The target is a phage tail protein from Aeromonas caviae.

Target sequence: MNTLALYFSATTGGFYDHRIHQTIPDDAKLLSDDEYHKKLSELSIGSMNNAYTGEIEYLLINAIAEADHQIFIIKPAVDGGYAKPDHIKMLADWQRYRYELVLMQESPGWPESPQWPQQPEAII

Starting nanobody, numbered sequentially along the chain: QVQLQESGGGLVQAGGSLRLSCAASGSISSRNVMGWYRQAPGKQREFVAISGTVPVYYAGSVKGRFTISRDNAKNTVYLQMNSLEPEDTAVYYCNVRQGTTQYWGQGTQVTVSA

Here is the predicted structure of the unmutated complex.
Amino acid sequence: MNTLALYFSATTGGFYDHRIHQTIPDDAKLLSDDEYHKKLSELSIGSMNNAYTGEIEYLLINAIAEADHQIFIIKPAVDGGYAKPDHIKMLADWQRYRYELVLMQESPGWPESPQWPQQPEAII
Amino acid sequence: QVQLQESGGGLVQAGGSLRLSCAASGSISSRNVMGWYRQAPGKQREFVAISGTVPVYYAGSVKGRFTISRDNAKNTVYLQMNSLEPEDTAVYYCNVRQGTTQYWGQGTQVTVSA
């Protein structure tokens, strides 16, 4: 069973999850785990030429990728009902952290004085 | 605590090459972001190259000439510097990031003569 249900839209350049996003673009396609990691790598390469406008944007994209990595590890156990109780909280913390990171470009001080959210404890 | 040790600096003629190394020890993860910065005389420290869990990124002035690489088994980051120019003359610093904390090496001097 695929527990990572992420969609990608070429039109918006974004990743979507039905459990988080109420509306997903019509062109979005469901990705396997391998396709997700491949697409993330391809976008980072393209982003290096177009979306990394500097060191700060690199740090943001890297932090989001780390959050995705932690969620990818933890979420299947939570969804499957066999996660340790503290890992349920850990998943929620990483999901909130990721959400805060996505909003950072609209936050006060961006990009000259970014106010980084506190990174949660990593499972590994 | 993280300790960083740079090596590989020196004097080289314009057009030449050098390879810098930075070995990290202490409480460090292969997933930590590591990078290279440099400071020329009378100037502020500037970003050169950075490596983490996403594809690497370079300052525009070094793109195509410098290559950052990483040996995660040794927690060592490298900077291959080709086609060196006199304006590359600087002290080069290694950096590791853990959350909001940054650790810096002591620096290694690179001098490029005309």

All structures and binding effects described here are computed predictions rather than measurements.

The first candidate, G52T, seems from the prediction to bind far less strongly than the starting nanobody, which serves as the reference until a candidate improves on it. Binder Gly52, in CDR2, forms a hydrogen bond from its backbone to target Tyr58. The threonine variant cannot be placed reliably on the target, so one can only infer that a side chain here crowds the interface or strains the loop.

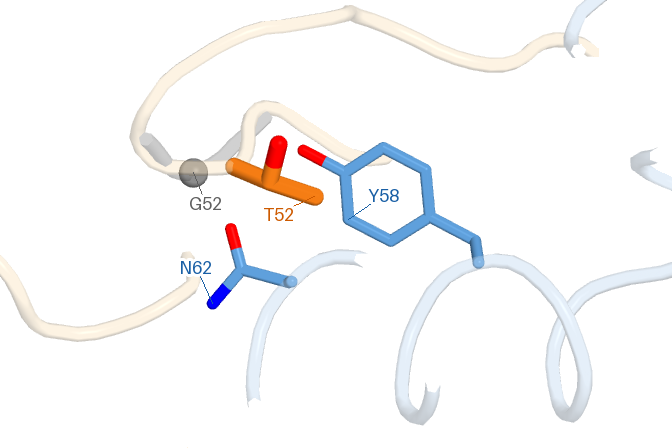
G52T is overlaid on the reference pose, with the old residue in gray, the new side chain in orange, and target Tyr58 and Asn62 in blue. Throughout, dashed lines are the polar contacts of just the one model drawn; the discussion ignores those that don't recur across predictions.

With V33L+G52Q+P55Q introduced, predicted affinity falls sharply. In the reference, binder Val33 rests against target Asn62 and binder Pro55 against target Ser44, but the candidate yields no dependable complex to compare. Losing Gly52 again is a plausible cause, though the three effects cannot be separated.

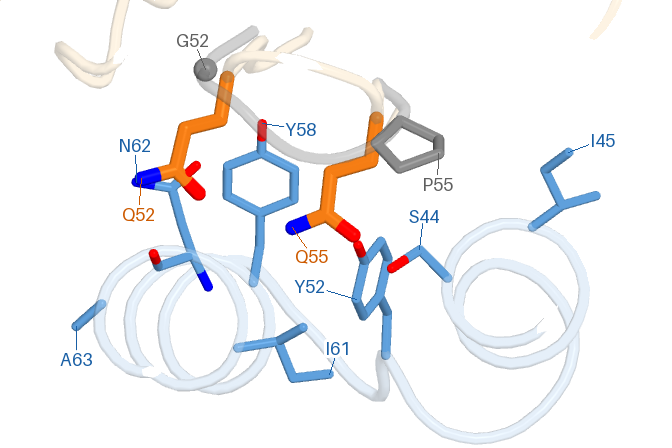
P55Q and G52Q are overlaid on the reference pose, near target Ser44, Tyr52, Tyr58 and Asn62.

Once G52P+T53V is made, the binder is expected to grip the target far more loosely than the reference does. Binder Thr53 hydrogen-bonds to target Asn62 through both backbone and side chain. Valine lacks its hydroxyl, and proline restricts a backbone that glycine leaves flexible. Either could matter, but no reliable binding arrangement emerges.

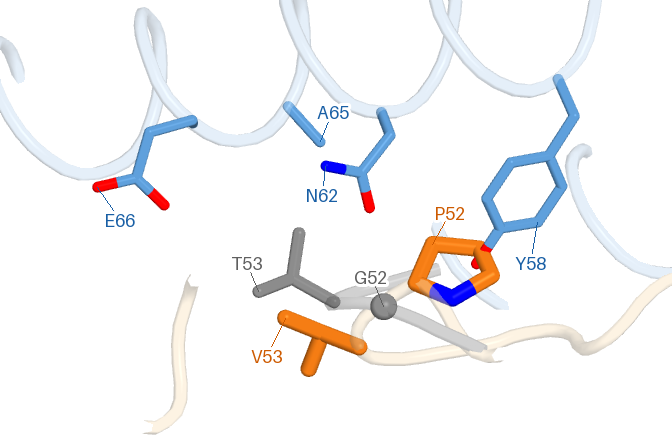
T53V and G52P are overlaid on the reference pose, near target Tyr58, Asn62, Ala65 and Glu66.

Set against the reference, V56I shows inferior predicted binding. Binder Val56 only grazes target Tyr52 and Tyr58, and the isoleucine variant has no well-defined placement. These contacts do not explain why one extra methylene group is unfavorable.

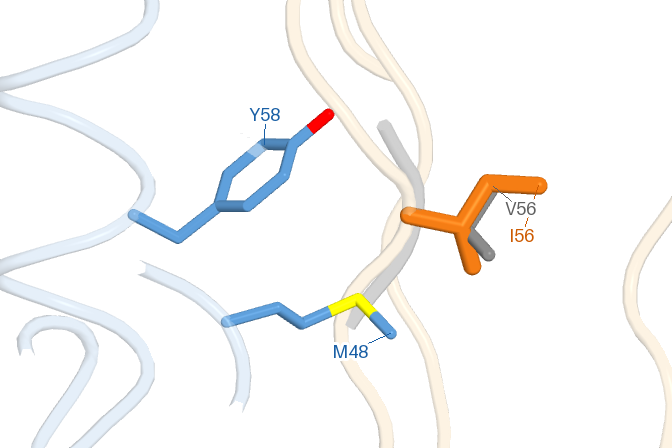
V56I is overlaid on the reference pose, beside target Met48 and Tyr58.

The N32S+P55R+T100W candidate appears in the model to bind more strongly, and it becomes the reference. In CDR3, Thr100 has no lasting partner, whereas Trp100 lies against target Leu59, Ala63 and Trp116 and hydrogen-bonds to target Tyr97 and the backbone of Pro117. An indole suits such a site, offering a broad nonpolar face and a polar NH.

Binder Arg55 exchanges proline's contact with target Ser44 for packing and a backbone hydrogen bond with target Tyr52, and binder Tyr57 gains bonds to the backbone of target Thr53 and Gly54. Binder position 32 has no persistent contact before or after. Tryptophan is a plausible contributor, but the gain belongs to the set.

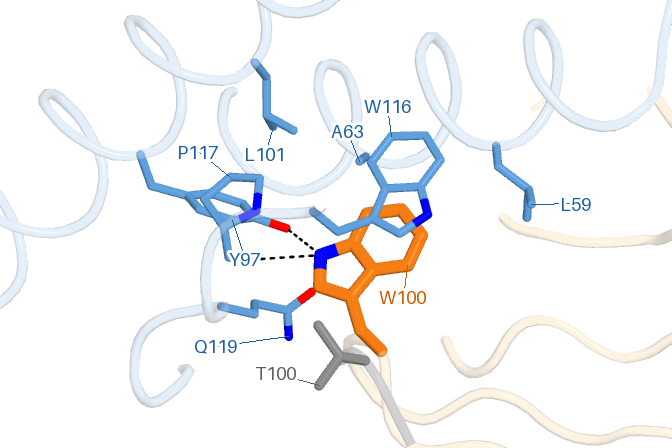
T100W is shown in the new pose, with target Leu59, Ala63, Tyr97, Trp116 and Pro117.

With R31S introduced, computed affinity drops steeply. Binder Arg31, in CDR1, forms a salt bridge with target Glu66 and both packs against and hydrogen-bonds to target Tyr36 and His69. The serine variant sits differently, with Ser31 merely brushing target Thr23. Serine is probably too short to maintain the packing, and the result does not establish that charge is required.

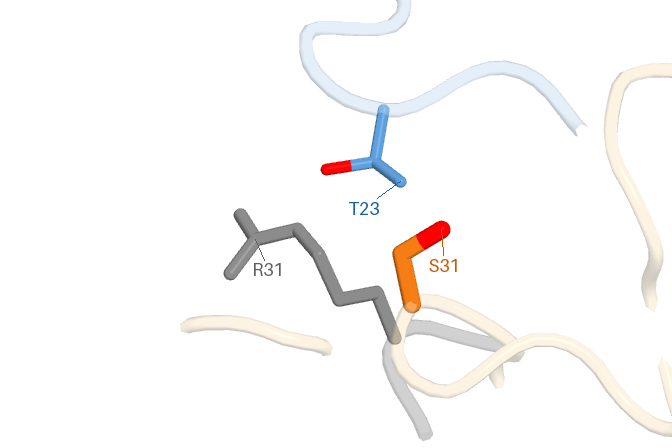
R31S is shown in the candidate's pose, beside target Thr23.

Once V56P is made, the binder is predicted to hold the target more tightly, and this candidate becomes the reference. Like valine, Pro56 makes only glancing contacts, now with target Leu4, Tyr36, His37 and Tyr58, but the binder shifts. Its Thr53 trades a side-chain hydrogen bond to target Asn62 for one to Glu66. Its Arg55 bonds to the backbone of target Leu31 and Ser32, while Arg55 and Tyr57 give up interactions with target Tyr52. Proline may act by shaping the loop so that its neighbors meet different partners.

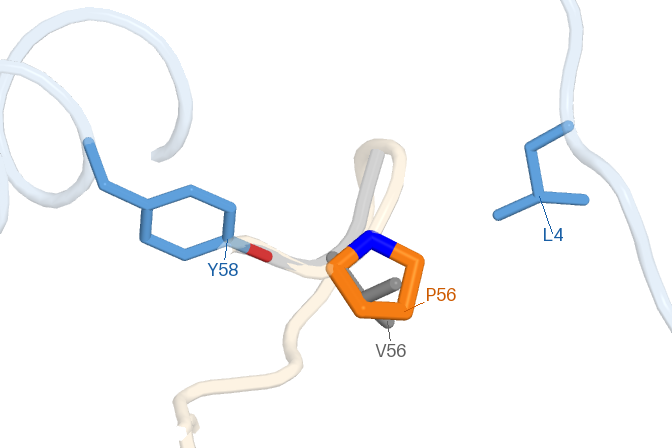
V56P is shown in the new pose, with target Leu4 and Tyr58.

When P56L+R97E is compared with the reference, its modelled binding is far inferior. Binder Arg97 forms a salt bridge with target Glu55 and leans on Leu59, so glutamate would bring like charges together. The candidate also surrenders the newly acquired proline. Without a trustworthy complex, the loss cannot be divided between them.

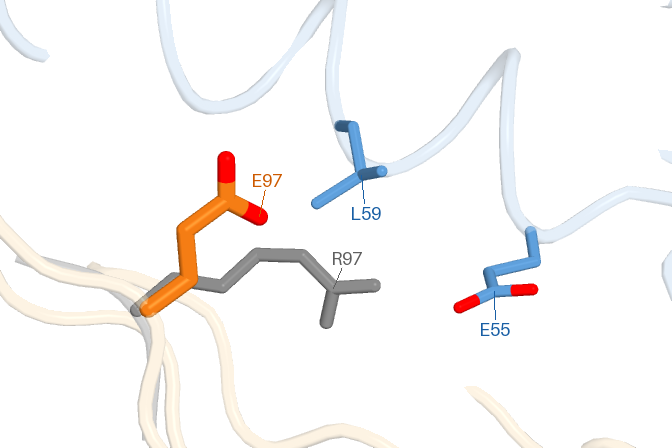
R97E is overlaid on the reference pose, beside target Glu55 and Leu59.

It seems from the prediction that R31S+T53G+Y57W binds far less strongly than the reference. Binder Ser31 still meets target Glu66 but has no salt bridge, and Gly53 loses threonine's packing with target Ile20 and its bond to Glu66. Binder Trp57 keeps target Gly54 and Tyr58 but leaves Tyr36, His37 and Leu40 for Tyr52 and Thr53. As the binder shifts, its Arg55 also returns to target Tyr52. Because R31S alone is strongly unfavorable in an earlier reference, the other two substitutions are hard to judge.

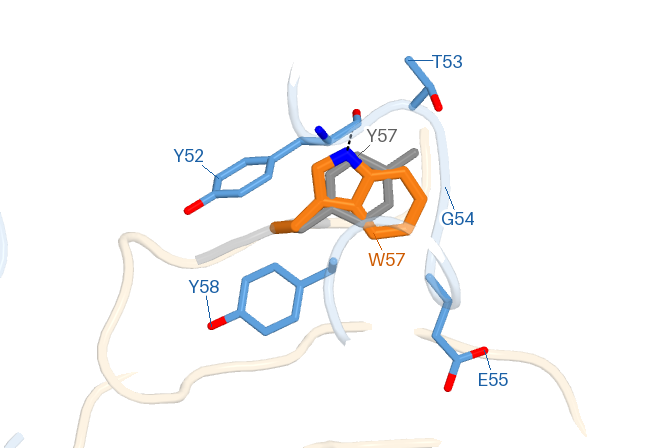
Y57W is shown in the candidate's pose, with target Tyr52, Thr53, Gly54, Glu55 and Tyr58.

With G52D+Y58W introduced, expected affinity falls a long way. The binder's own Tyr58 packs against target His37 and bonds to it through the backbone, while aspartate puts a charge where binder Gly52 approaches target Tyr58. The candidate's placement is uncertain, as with every earlier replacement of this glycine, so the effect of tryptophan remains unknown.

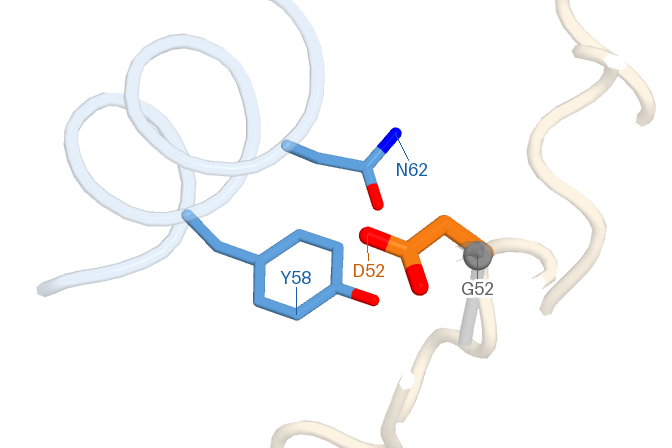
G52D is overlaid on the reference pose, beside target Tyr58 and Asn62.

Once V54P is made, the modelled grip is far looser than that of the reference. Binder Val54 nestles among target Leu6, Tyr58, Ile61 and Asn62, and its backbone hydrogen-bonds to Tyr58 and Asn62. Proline contacts target Leu6 and Tyr36 but makes neither bond, and the neighboring binder Thr53 and Arg55 lose the bonds gained with V56P. Proline's missing amide hydrogen and constrained ring probably suit this position poorly because the backbone itself engages the target.

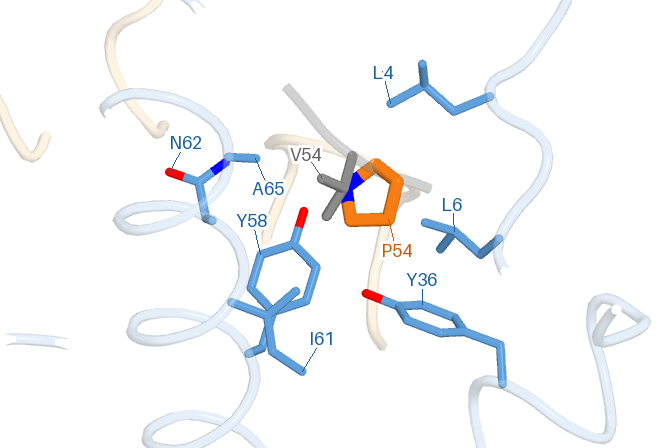
V54P is shown with target Leu6, Tyr36, Tyr58, Ile61 and Asn62.

Set against the reference, I50L+T53S+V54G is computed to be inferior in binding. Binder Leu50 retains isoleucine's contact with target Tyr58 but not Leu59. Ser53 bonds to target Asn62 but relinquishes Arg19, Ile20 and Glu66, and binder Gly54 only skims the target. Reduced nonpolar packing is a reasonable explanation, apparently not offset by new contacts from binder Val33 and Arg55, though no single substitution is isolated.

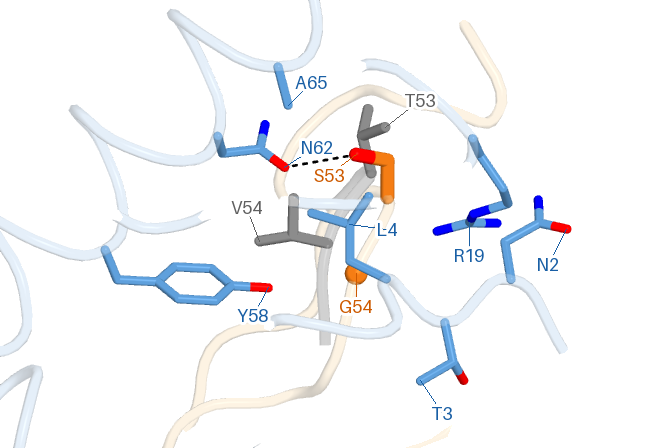
V54G and T53S are shown with target Leu4, Arg19, Tyr58 and Asn62.

The G99Y candidate appears in the model to bind less strongly than the reference. Binder Gly99 scarcely reaches target Gln119, and tyrosine packs against it. However, the binder shifts, its Val54 loses target Ile61, and its Arg55 loses the backbone of target Leu31 and Ser32. The added CDR3 contact may come at the expense of the fit of CDR2.

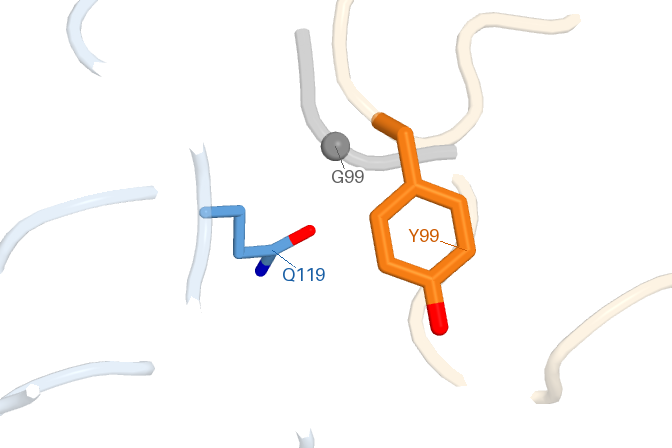
G99Y is shown beside target Gln119.

With R31L+T53I introduced, predicted affinity rises, and the candidate becomes the reference. Binder Leu31 forgoes arginine's salt bridge to target Glu66 and bond to His69, and lies against target Glu66, Trp94, Gln119 and Ala122. Binder Ile53 loses threonine's bond to target Glu66 but packs with Leu4, Ala65 and Glu66, keeps its backbone bond to Asn62, and pairs backbone to backbone with Leu4. Binder Ser30 also gains a bond to the backbone of target Ile124. Nonpolar packing and new backbone bonds seem to outweigh the lost polar contacts, although neither substitution is tested alone.

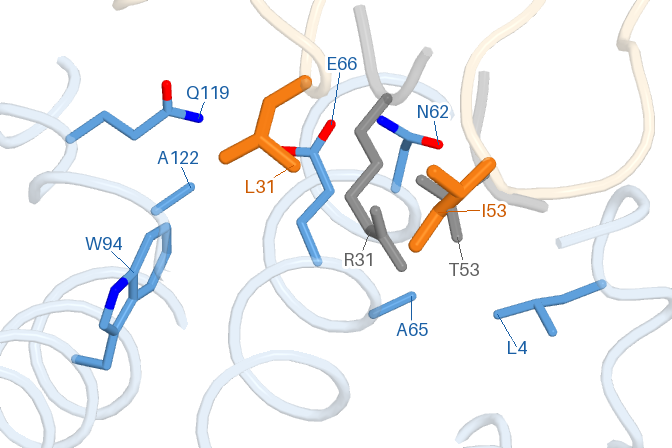
T53I and R31L are shown with target Leu4, Asn62, Ala65, Glu66, Trp94, Gln119 and Ala122.

Once G52I+I53Y+P56A is made, the binder is expected to hold the target far more loosely. The candidate replaces the glycine bonded to target Tyr58, puts a large ring where isoleucine fits against target Leu4 and Ala65, and removes the proline thought to shape the loop. No credible complex is available to distinguish these explanations.

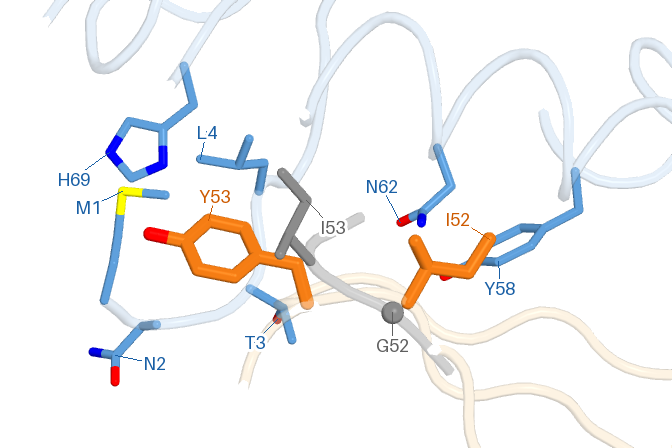
I53Y and G52I are overlaid on the reference pose, near target Leu4, Tyr58, Asn62 and His69.

When Y57D is compared with the reference, its predicted binding proves far inferior. Binder Tyr57 spans target His37, Leu40, Gly54, Glu55 and Tyr58 and hydrogen-bonds to Ser41. Aspartate retains only a faint contact with target Tyr58, and as the binder shifts, its Ile53 and Val54 lose target Leu4 and Leu6, respectively. A short carboxylate presumably cannot fill the ring's place and may be repelled by target Glu55.

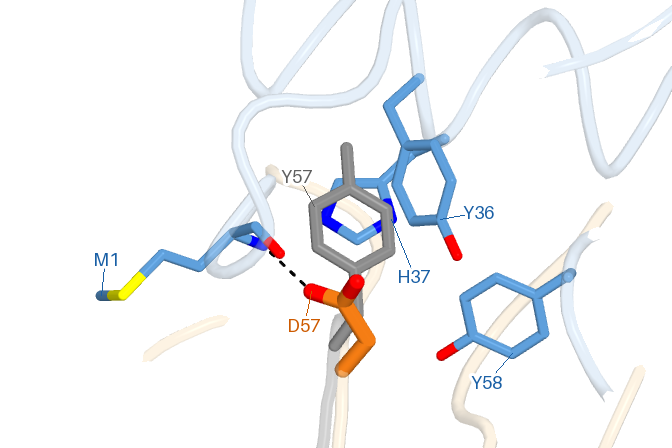
Y57D is shown in the candidate's pose, with target Tyr36, His37 and Tyr58.

The best design overall carries R31L+N32S+T53I+P55R+V56P+T100W and is predicted to bind far better than the starting nanobody, with a confidently modelled interface.

Final sequence: QVQLQESGGGLVQAGGSLRLSCAASGSISSLSVMGWYRQAPGKQREFVAISGIVRPYYAGSVKGRFTISRDNAKNTVYLQMNSLEPEDTAVYYCNVRQGWTQYWGQGTQVTVSA

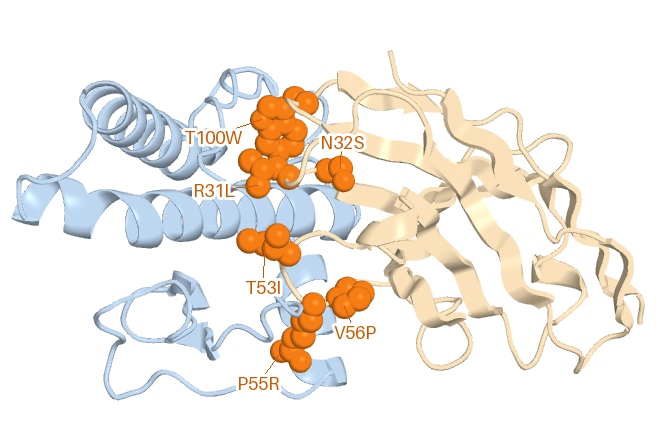
The whole final complex is shown with the target in pale blue, the binder in pale orange, and side chains that differ from the start as orange spheres.

The predictions favor a binder whose CDR2 fits closely against the target helix bearing Tyr58 and Asn62. In the binder, this means glycine at 52, branched nonpolar residues at 50, 53 and 54, and a backbone free to hydrogen-bond from 52 to 54. It also means proline at 56, probably for loop shape, and tyrosine at 57 to span two target helices. Arginine at 55 reaches target Asp33, leucine at 31 meets target Trp94, and tryptophan at 100 covers the patch around target Leu59 and Trp116. Support for these three, as for Ile50 and Ile53, comes only from combined substitutions. Binder Tyr37, Phe47 and Arg97 surround target Glu55, which argues for keeping a positive charge at 97.

The predictions disfavor every candidate that replaces binder Gly52, along with serine at 31, proline at 54, aspartate at 57 and, less severely, isoleucine at 56 and tyrosine at 99. On balance, they favor added nonpolar packing where it leaves the CDR2 backbone seated on the target.